# Reading a nanobody interface on SfnF

The binder covers a patch of SfnF, an NADH-dependent FMN reductase from Pseudomonas putida, where loops meet helices and the start of a strand. This surface mixes charged side chains, exposed backbone and hydrophobic residues.

Target sequence: MNTSVIRVVVVSGSLRAPSRTHGLLQALVEKLQARLSNLDVHWVRIAELCSALSGSLERDTASADLQLHLQAIEQADLLLVGSPVYRASYTGLFKHLFDLVDHQSLRGVPVVLAATGGSERHALMIDHQLRPLFAFFQAHTLPYGLYASVEAFDQHHLVEPAQFERIERVLDTVSAFFQIPVASAA

Starting nanobody (VHH): QVQLQESGGGLVQPGGSLRLSCAASGFQLSEYKMYWVRQAPEKGLEWVSVIMRFGNGAYYADSVKGRFTVSRDNAKNTLYLQMNSLKPEDAAQYYCAKLNTGSRDFQDDVRGQGTQVTVSS

Here is the predicted structure of the unmutated complex.
Amino acid sequence: MNTSVIRVVVVSGSLRAPSRTHGLLQALVEKLQARLSNLDVHWVRIAELCSALSGSLERDTASADLQLHLQAIEQADLLLVGSPVYRASYTGLFKHLFDLVDHQSLRGVPVVLAATGGSERHALMIDHQLRPLFAFFQAHTLPYGLYASVEAFDQHHLVEPAQFERIERVLDTVSAFFQIPVASAA
Amino acid sequence: QVQLQESGGGLVQPGGSLRLSCAASGFQLSEYKMYWVRQAPEKGLEWVSVIMRFGNGAYYADSVKGRFTVSRDNAKNTLYLQMNSLKPEDAAQYYCAKLNTGSRDFQDDVRGQGTQVTVSS
Repeated sequence: MNTSVIRVVVVSGSLRAPSRTHGLLQALVEKLQARLSNLDVHWVRIAELCSALSGSLERDTASADLQLHLQAIEQADLLLVGSPVYRASYTGLFKHLFDLVDHQSLRGVPVVLAATGGSERHALMIDHQLRPLFAFFQAHTLPYGLYASVEAFDQHHLVEPAQFERIERVLDTVSAFFQIPVASAA
Repeated sequence: QVQLQESGGGLVQPGGSLRLSCAASGFQLSEYKMYWVRQAPEKGLEWVSVIMRFGNGAYYADSVKGRFTVSRDNAKNTLYLQMNSLKPEDAAQYYCAKLNTGSRDFQDDVRGQGTQVTVSS
């Protein structure tokens, strides 16, 4: 049994706050925290890093704050990544963040893929854009992604019951990677 | 201070087996993803395998998949690489590594002196 804290890194690709992308990821984190008690959750919010990312062409010249976020990603046990759909894809700064991540560091890391968009017709962004990016890293992308359209939210908060049911199914697959005892079952 | 020490290399014939060990000191192996990498003469470092912190997650380069098995014993703070069905192209200096973030092709990683694997043709 591993007693170490599970390092969860959450990347929100939205360029603005508040955002539905953050709201979807927050709901996922809250449900994950209800299942597992030994988590260290580190947020990477692109909306807070726009200037630092725009100014960084190379890893070596990235600001100290940006380097700490990149280090957290590279040391993650679980990645939760989400982006709004912009032009059929993730945001450009989301891609640029991952251009700075050590390509060796994510091999085998479980990744939950999430996206938000204006309509259900954009749900293919998960499999056509996000999944191939993390396949390059040889990460273990989970078979189910989370796509939520604007109707799933009250402002930026996820409210649609079907989305929470889908979150639970995604988290069932996440649990297989972490063999943490249930506290009450000893 | 963080140190890694590889052992178990040697000379084998094609089709033979070796088991490499990597003793860690100054840190707990269980807290890090651990890597095996190798370097043949006049070549760069090549990734061989990674073992994850949790569960039974282990991943391998295509060239060794099915023949090599990475494992660890957290009580002994030791990483292992079982190498079966060895081929001449497996001949290399083998290193275990703890990834430093931002490392380019493992250049800045903590690793030991390595152990030589030679496969006679």

All structures and binding effects here are computed, not measured. Residues are numbered sequentially along each chain, not by an antibody scheme. Every mutation is in the binder, and each mutant is made from and compared with the running best, initially the starting nanobody.

## Mutant 1

Problem: Does changing glutamate 31 to threonine, phenylalanine 54 to arginine and serine 103 to histidine leave predicted affinity intact?

Solution: No, it drops sharply. In the starting binder, Glu31 makes a backbone hydrogen bond to target Arg7, Ser103 grazes target Asp102, and Phe54 rests against target Ser4, Ile6, Asp77 and Phe178. The mutant cannot be placed reliably. Arginine may suit that partly hydrophobic patch poorly, but no single mutation can be blamed.

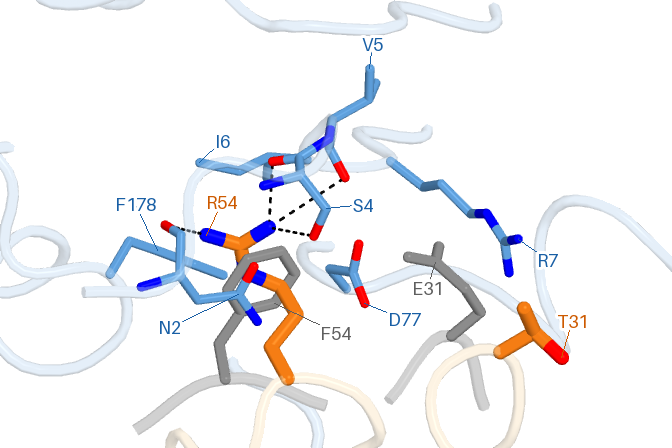
Phenylalanine 54 to arginine and glutamate 31 to threonine near target Ile6, Arg7 and Phe178, with old side chains gray, new ones orange and target residues blue. Only one of the repeated predictions is pictured each time, with dashes for its possible hydrogen bonds; the text counts only contacts that most of the models share.

## Mutant 2

Problem: Is the arginine 53 to glutamine mutant predicted to be the better binder?

Solution: No, it is predicted to be far worse. Binder Arg53, in CDR2, forms a salt bridge with target Asp77, hydrogen-bonds to the backbone of target Val5 and lies against target Arg7 despite their like charges. Glutamine yields no dependable pose, plausibly because a shorter, neutral side chain cannot supply the salt bridge.

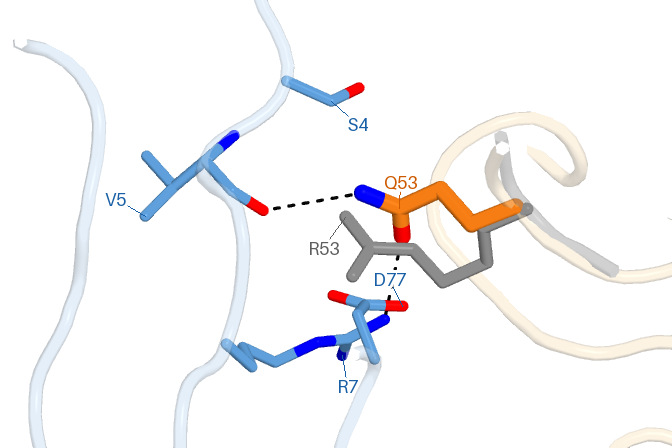
Arginine 53 to glutamine beside target Val5, Arg7 and Asp77.

## Mutant 3

Problem: Could you tell me whether phenylalanine 54 to leucine improves affinity?

Solution: Yes, predicted affinity improves. This CDR2 leucine keeps the packing against target Ile6, Asp77 and Phe178 but no longer reaches Ser4. Binder Arg53 stops packing against target Asp77 while keeping the salt bridge, and binder Tyr59 loses its hydrogen bond to target His140. A smaller hydrophobic side chain may simply fit better. This becomes the running best.

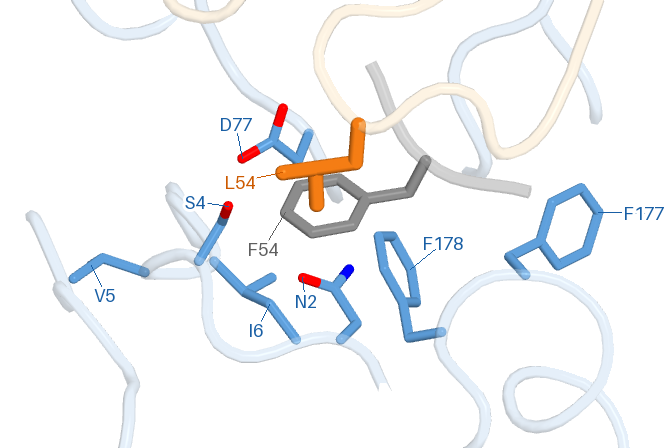
Phenylalanine 54 to leucine beside target Ile6, Asp77 and Phe178.

## Mutant 4

Problem: Does arginine 53 to leucine leave binding unchanged?

Solution: No, predicted binding falls steeply, and no reliable pose emerges. Leucine's side chain can neither pair with target Asp77 nor hydrogen-bond to target Val5, suggesting that hydrocarbon packing alone is insufficient here.

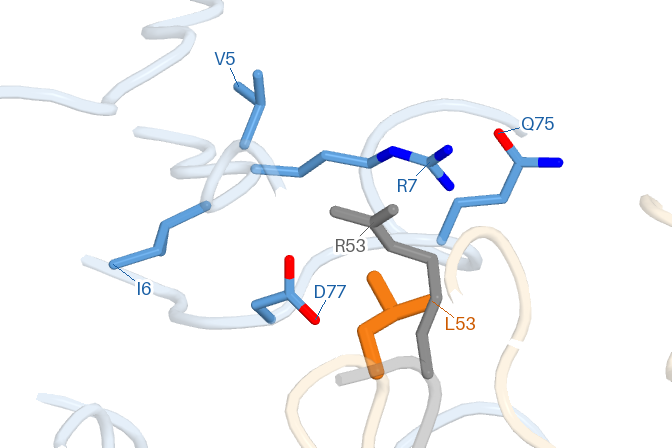
Arginine 53 to leucine near target Val5, Arg7 and Asp77.

## Mutant 5

Problem: Does binding get worse or better with aspartate 105 to serine, phenylalanine 106 to histidine and aspartate 108 to leucine?

Solution: Slightly better, the prediction says. The pose shifts with these CDR3 mutations. Binder Phe106 lay against target Gln104, whereas binder His106 and its neighbor Gln107 make backbone hydrogen bonds to target Asp102. Binder residue 105 moves its light contacts from target His103 and Gln104 to Arg59, Leu100 and Asp102, and binder Leu108 newly brushes target Gln104.

Removing negative charge may ease the approach to target Asp102, though the individual effects are not separated. All three mutations enter the running best.

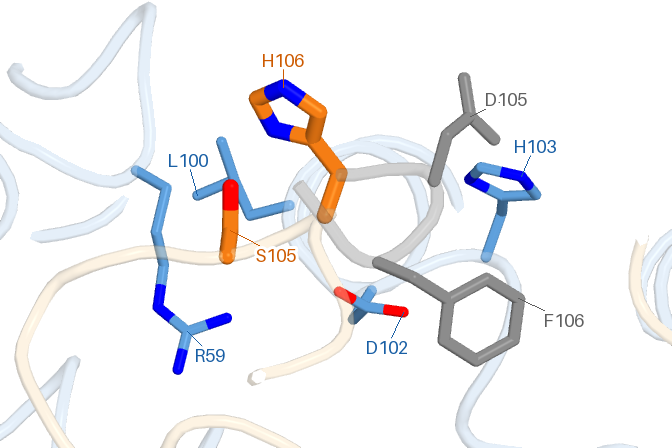
Phenylalanine 106 to histidine and aspartate 105 to serine near target Arg59 and Asp102, with the old binder laid onto the new pose.

## Mutant 6

Problem: What happens to binding with lysine 33 to arginine, arginine 104 to serine and histidine 106 to serine?

Solution: It is expected to go down. In CDR1, binder Arg33 keeps lysine's hydrogen bonds to the backbone of target Glu74 and Ser105. Binder Ser104 engages target Arg59 and Asp60 more closely than arginine did, but binder residue 106 loses its bond to target Asp102. Binder Glu31, Tyr35 and Tyr59 also lose hydrogen bonds, so the cost may be widely spread.

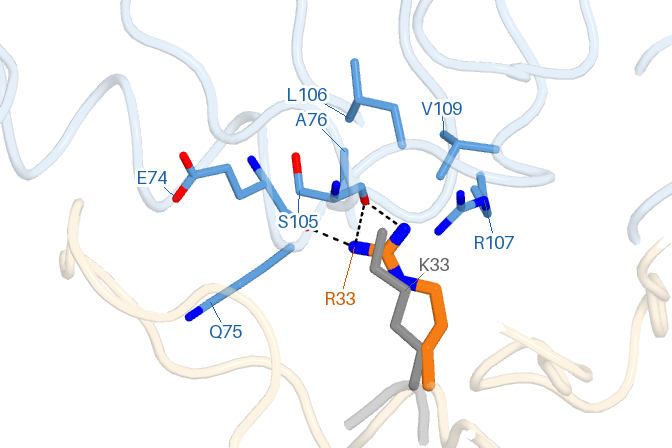
Lysine 33 to arginine beside target Glu74 and Ser105.

## Mutant 7

Problem: Does threonine 101 to serine leave affinity intact?

Solution: Yes, predicted affinity is about the same. Binder Thr101, in CDR3, only skims target Gln71 and Gln75, and serine still skims Gln75. Contacts come and go elsewhere, but the missing methyl group seems to matter little. The running best keeps threonine.

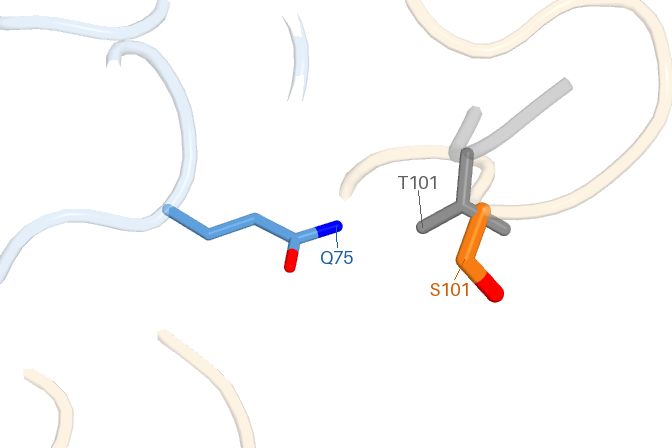
Threonine 101 to serine beside target Gln75.

## Mutant 8

Problem: Is the leucine 99 to glutamine mutant predicted to be the better binder?

Solution: No, it is predicted to be worse. Binder Leu99, in CDR3, sits against target Ser105, while glutamine hydrogen-bonds to the backbone of target Glu74. The pose shifts, and binder Met52 loses its packing against target Val109. The new polar contact apparently does not repay the lost fit.

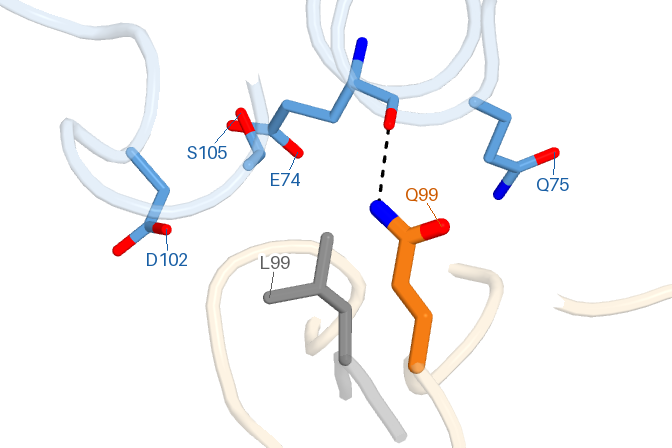
Leucine 99 to glutamine near target Glu74 and Ser105.

## Mutant 9

Problem: Could you tell me whether combining lysine 33 to arginine, histidine 106 to serine and glutamine 107 to glycine improves affinity?

Solution: No, predicted affinity holds steady. Binder Arg33 retains the bonds to target Glu74 and Ser105, and binder Ser106 and Gly107 both hydrogen-bond to target Asp102. Binder Glu31 and Tyr35 lose hydrogen bonds. The mutations could be individually neutral or could offset one another, and the running best is unchanged.

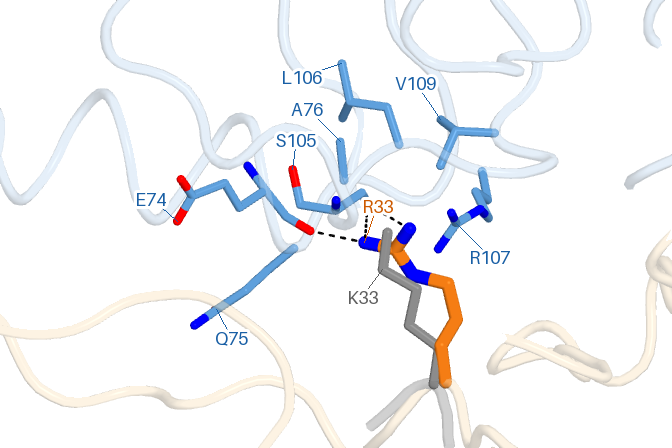
Lysine 33 to arginine near target Glu74, Ser105 and Arg107.

## Mutant 10

Problem: Does lysine 33 to tyrosine leave binding unchanged?

Solution: No, predicted binding is far weaker, with no trustworthy pose. Lysine's slender chain brings an amino group to the backbone of target Glu74 and Ser105. A rigid aromatic ring probably cannot reproduce that arrangement.

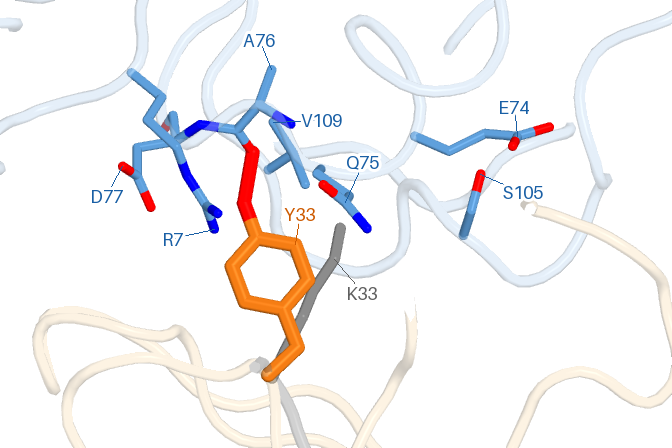
Lysine 33 to tyrosine near target Glu74, Asp77 and Ser105.

## Mutant 11

Problem: Does binding get worse or better with arginine 53 to tryptophan?

Solution: Much worse, by prediction. As with glutamine and leucine, the binder finds no convincing placement. Polar, aliphatic and aromatic replacements all fare poorly, which points to a need for arginine's charge and reach toward target Asp77 and Val5.

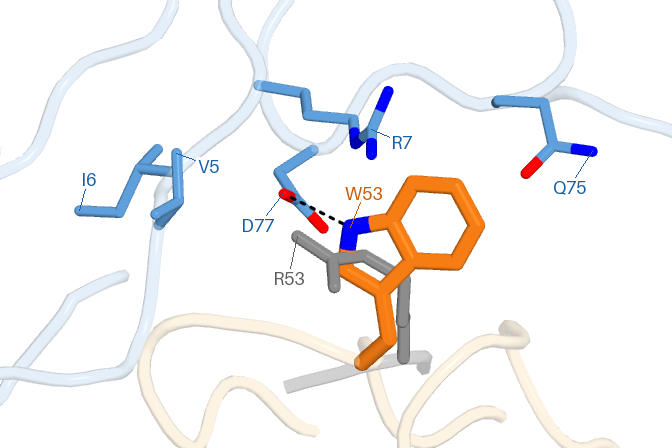
Arginine 53 to tryptophan beside target Val5, Arg7 and Asp77.

## Mutant 12

Problem: What happens to binding with leucine 54 to phenylalanine?

Solution: It is predicted to go down. The ring adds target Asn2 and Ser4 to leucine's contacts, but binder Tyr35, Asn56 and Gln107 lose their existing hydrogen bonds while other contacts form. As mutant 3 also suggests, the larger side chain touches more of the target yet may seat the binder less well.

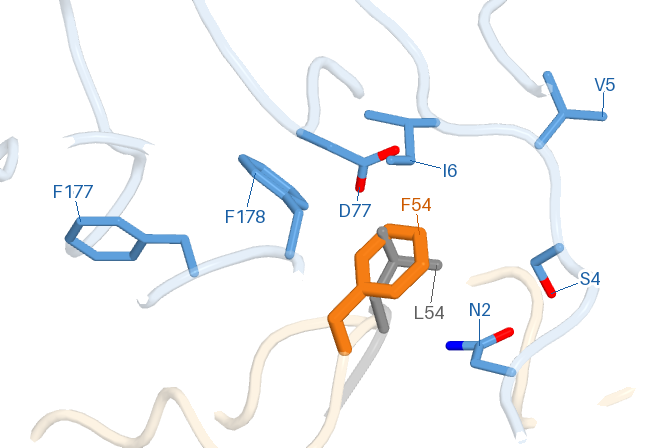
Leucine 54 to phenylalanine near target Asn2, Ser4, Ile6 and Phe178.

## Mutant 13

Problem: Does serine 105 to asparagine leave affinity intact?

Solution: No, predicted affinity drops. Binder Ser105 lightly touches target Arg59, Leu100 and Asp102, whereas asparagine finds no lasting partner. Binder Leu99 switches from target Ser105 to Asp102, and binder Tyr35 and Gln107 lose hydrogen bonds. The larger residue may disturb how CDR3 lies.

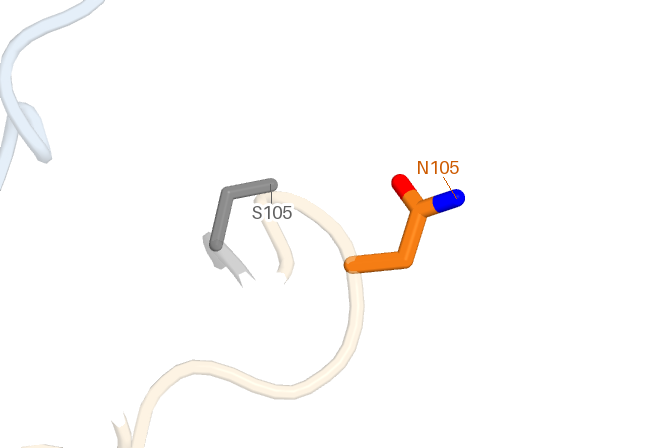
Serine 105 to asparagine, with the old binder laid onto the new pose and no target residue close enough to draw.

## Mutant 14

Problem: Is the asparagine 56 to glutamate mutant predicted to be the better binder?

Solution: No, it is predicted to be worse. Binder Asn56, in CDR2, hydrogen-bonds to the backbone of target Phe177. Glutamate trades that bond for packing against target Phe177 and Pro181 and brings negative charge near target Asp77. Both repulsion and the lost bond may contribute.

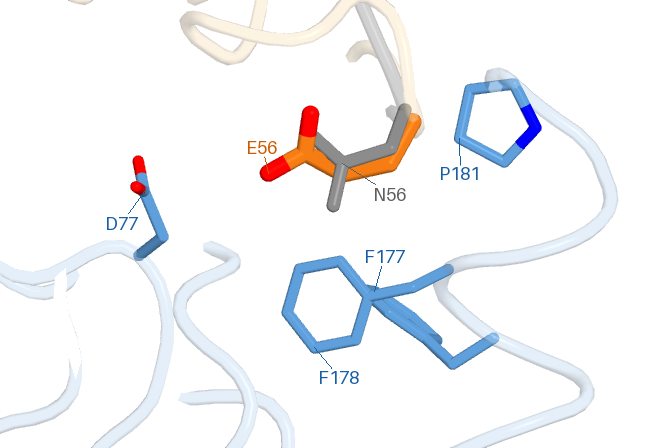
Asparagine 56 to glutamate near target Asp77, Phe177 and Pro181.

## Mutant 15

Problem: Could you tell me whether lysine 33 to arginine alone improves affinity?

Solution: No, predicted affinity drops. Arginine still bonds to the backbone of target Glu74 and Ser105, but binder Glu31, Asn56 and Tyr59 lose hydrogen bonds to target Arg7, Phe177 and Gly108, respectively. Although other contacts appear, its broader tip may unsettle the surrounding interface.

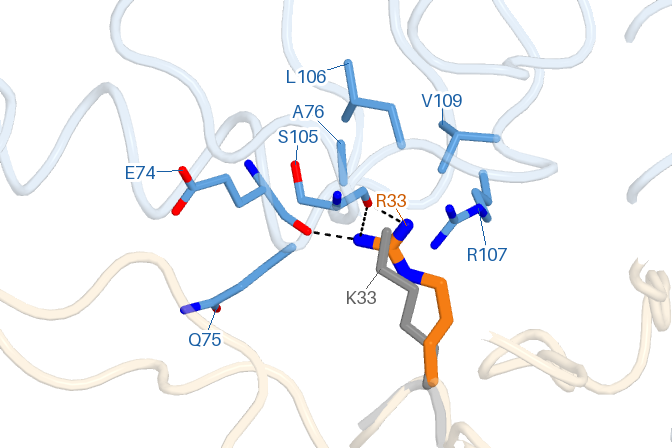
Lysine 33 to arginine beside target Glu74, Ser105 and Val109.

## Mutant 16

Problem: Does leucine 108 to threonine leave binding unchanged?

Solution: No, predicted binding goes down. Threonine gives up leucine's faint contact with target Gln104, and binder Tyr59 hydrogen-bonds to target His140 instead of the target backbone at Gly108. These small changes do not clearly explain the drop.

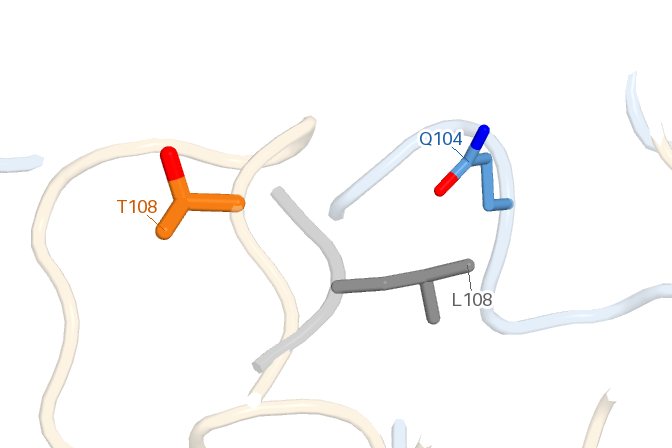
Leucine 108 to threonine near target Gln104.

## Mutant 17

Problem: Does binding get worse or better with asparagine 56 to isoleucine, leucine 99 to proline and glutamine 107 to serine?

Solution: It is expected to get far worse. Binder Ile56 rests against target Gln179 instead of bonding to target Phe177, and binder Pro99 loses contact with target Ser105. Binder Ser107 keeps the bond to target Asp102 and adds one to target Gln104. The pose shifts, and binder Lys33 loses its bond to target Glu74. Proline may distort CDR3, but its effect is not isolated.

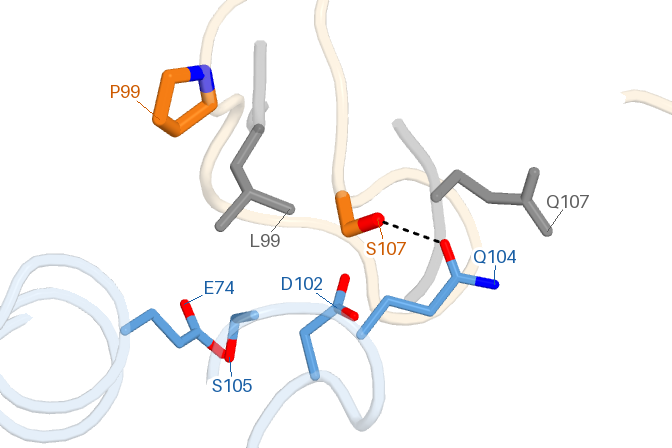
Glutamine 107 to serine and leucine 99 to proline near target Glu74, Asp102, Gln104 and Ser105.

## Mutant 18

Problem: What happens to binding with glutamine 107 to glycine alone?

Solution: It is predicted to go up. The backbone hydrogen bond to target Asp102 fades to a light touch, so contacts do not explain the gain. Glycine may let CDR3 relax, and in mutant 9 its benefit may have offset the cost of binder Arg33. This becomes the running best.

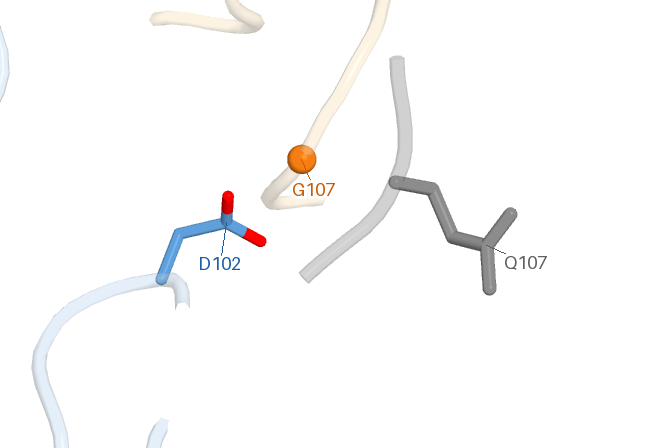
Glutamine 107 to glycine beside target Asp102.

## Mutant 19

Problem: Does valine 50 to glutamate leave affinity intact?

Solution: No, predicted affinity drops. Binder Val50, in CDR2, only grazes target Arg107, while glutamate forms a salt bridge with it. However, binder Lys33, Leu54 and Tyr59 lose interactions with target Glu74, Ile6 and the Gly108 backbone, respectively. The new ion pair may not repay this rearrangement and the cost of stripping water from a charge.

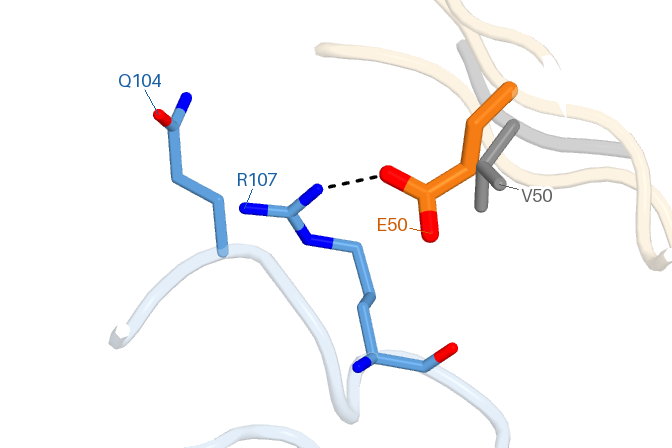
Valine 50 to glutamate near target Gln104 and Arg107.

## What this target wants from a binder

The overall best is mutant 18, predicted to bind far better than the start. It carries phenylalanine 54 to leucine, aspartate 105 to serine, phenylalanine 106 to histidine, glutamine 107 to glycine and aspartate 108 to leucine.

Final sequence: QVQLQESGGGLVQPGGSLRLSCAASGFQLSEYKMYWVRQAPEKGLEWVSVIMRLGNGAYYADSVKGRFTVSRDNAKNTLYLQMNSLKPEDAAQYYCAKLNTGSRSHGLDVRGQGTQVTVSS

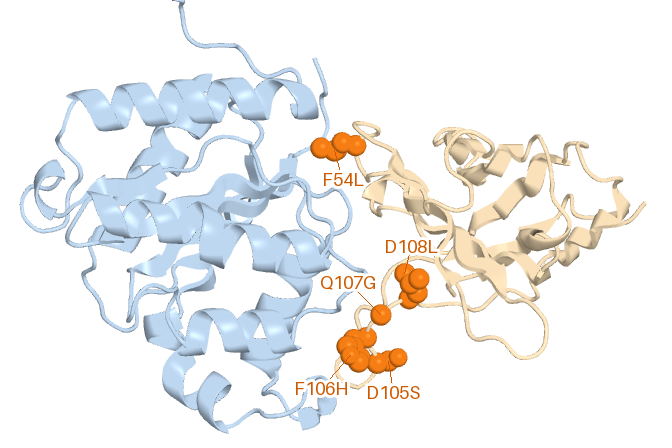
The whole final complex, with the target pale blue, the binder pale orange and side chains that differ from the start as orange spheres.

The predictions favor two positively charged anchors on the binder: Arg53, for target Asp77 and the Val5 backbone, and Lys33, for the backbone of target Glu74 and Ser105. They favor leucine at binder position 54, against target Ile6 and Phe178, and at 99, against target Glu74 and Ser105. A neutral hydrogen-bond donor, binder Asn56, suits the backbone of target Phe177. Binder Tyr35, Trp47, Met52 and Tyr59 line the target loop from Gln104 to Val109, though no alternatives are tested there.

In the binder's CDR3, the predictions favor small residues at 105 and 107 and leucine at 108, alongside His106, which finally rests against target Arg59.

They disfavor replacing either anchor, even lysine with arginine, as well as glutamate at binder position 50 or 56, phenylalanine at 54 and glutamine at 99. On this surface, an added contact often comes with weaker predicted binding when established contacts are lost around it.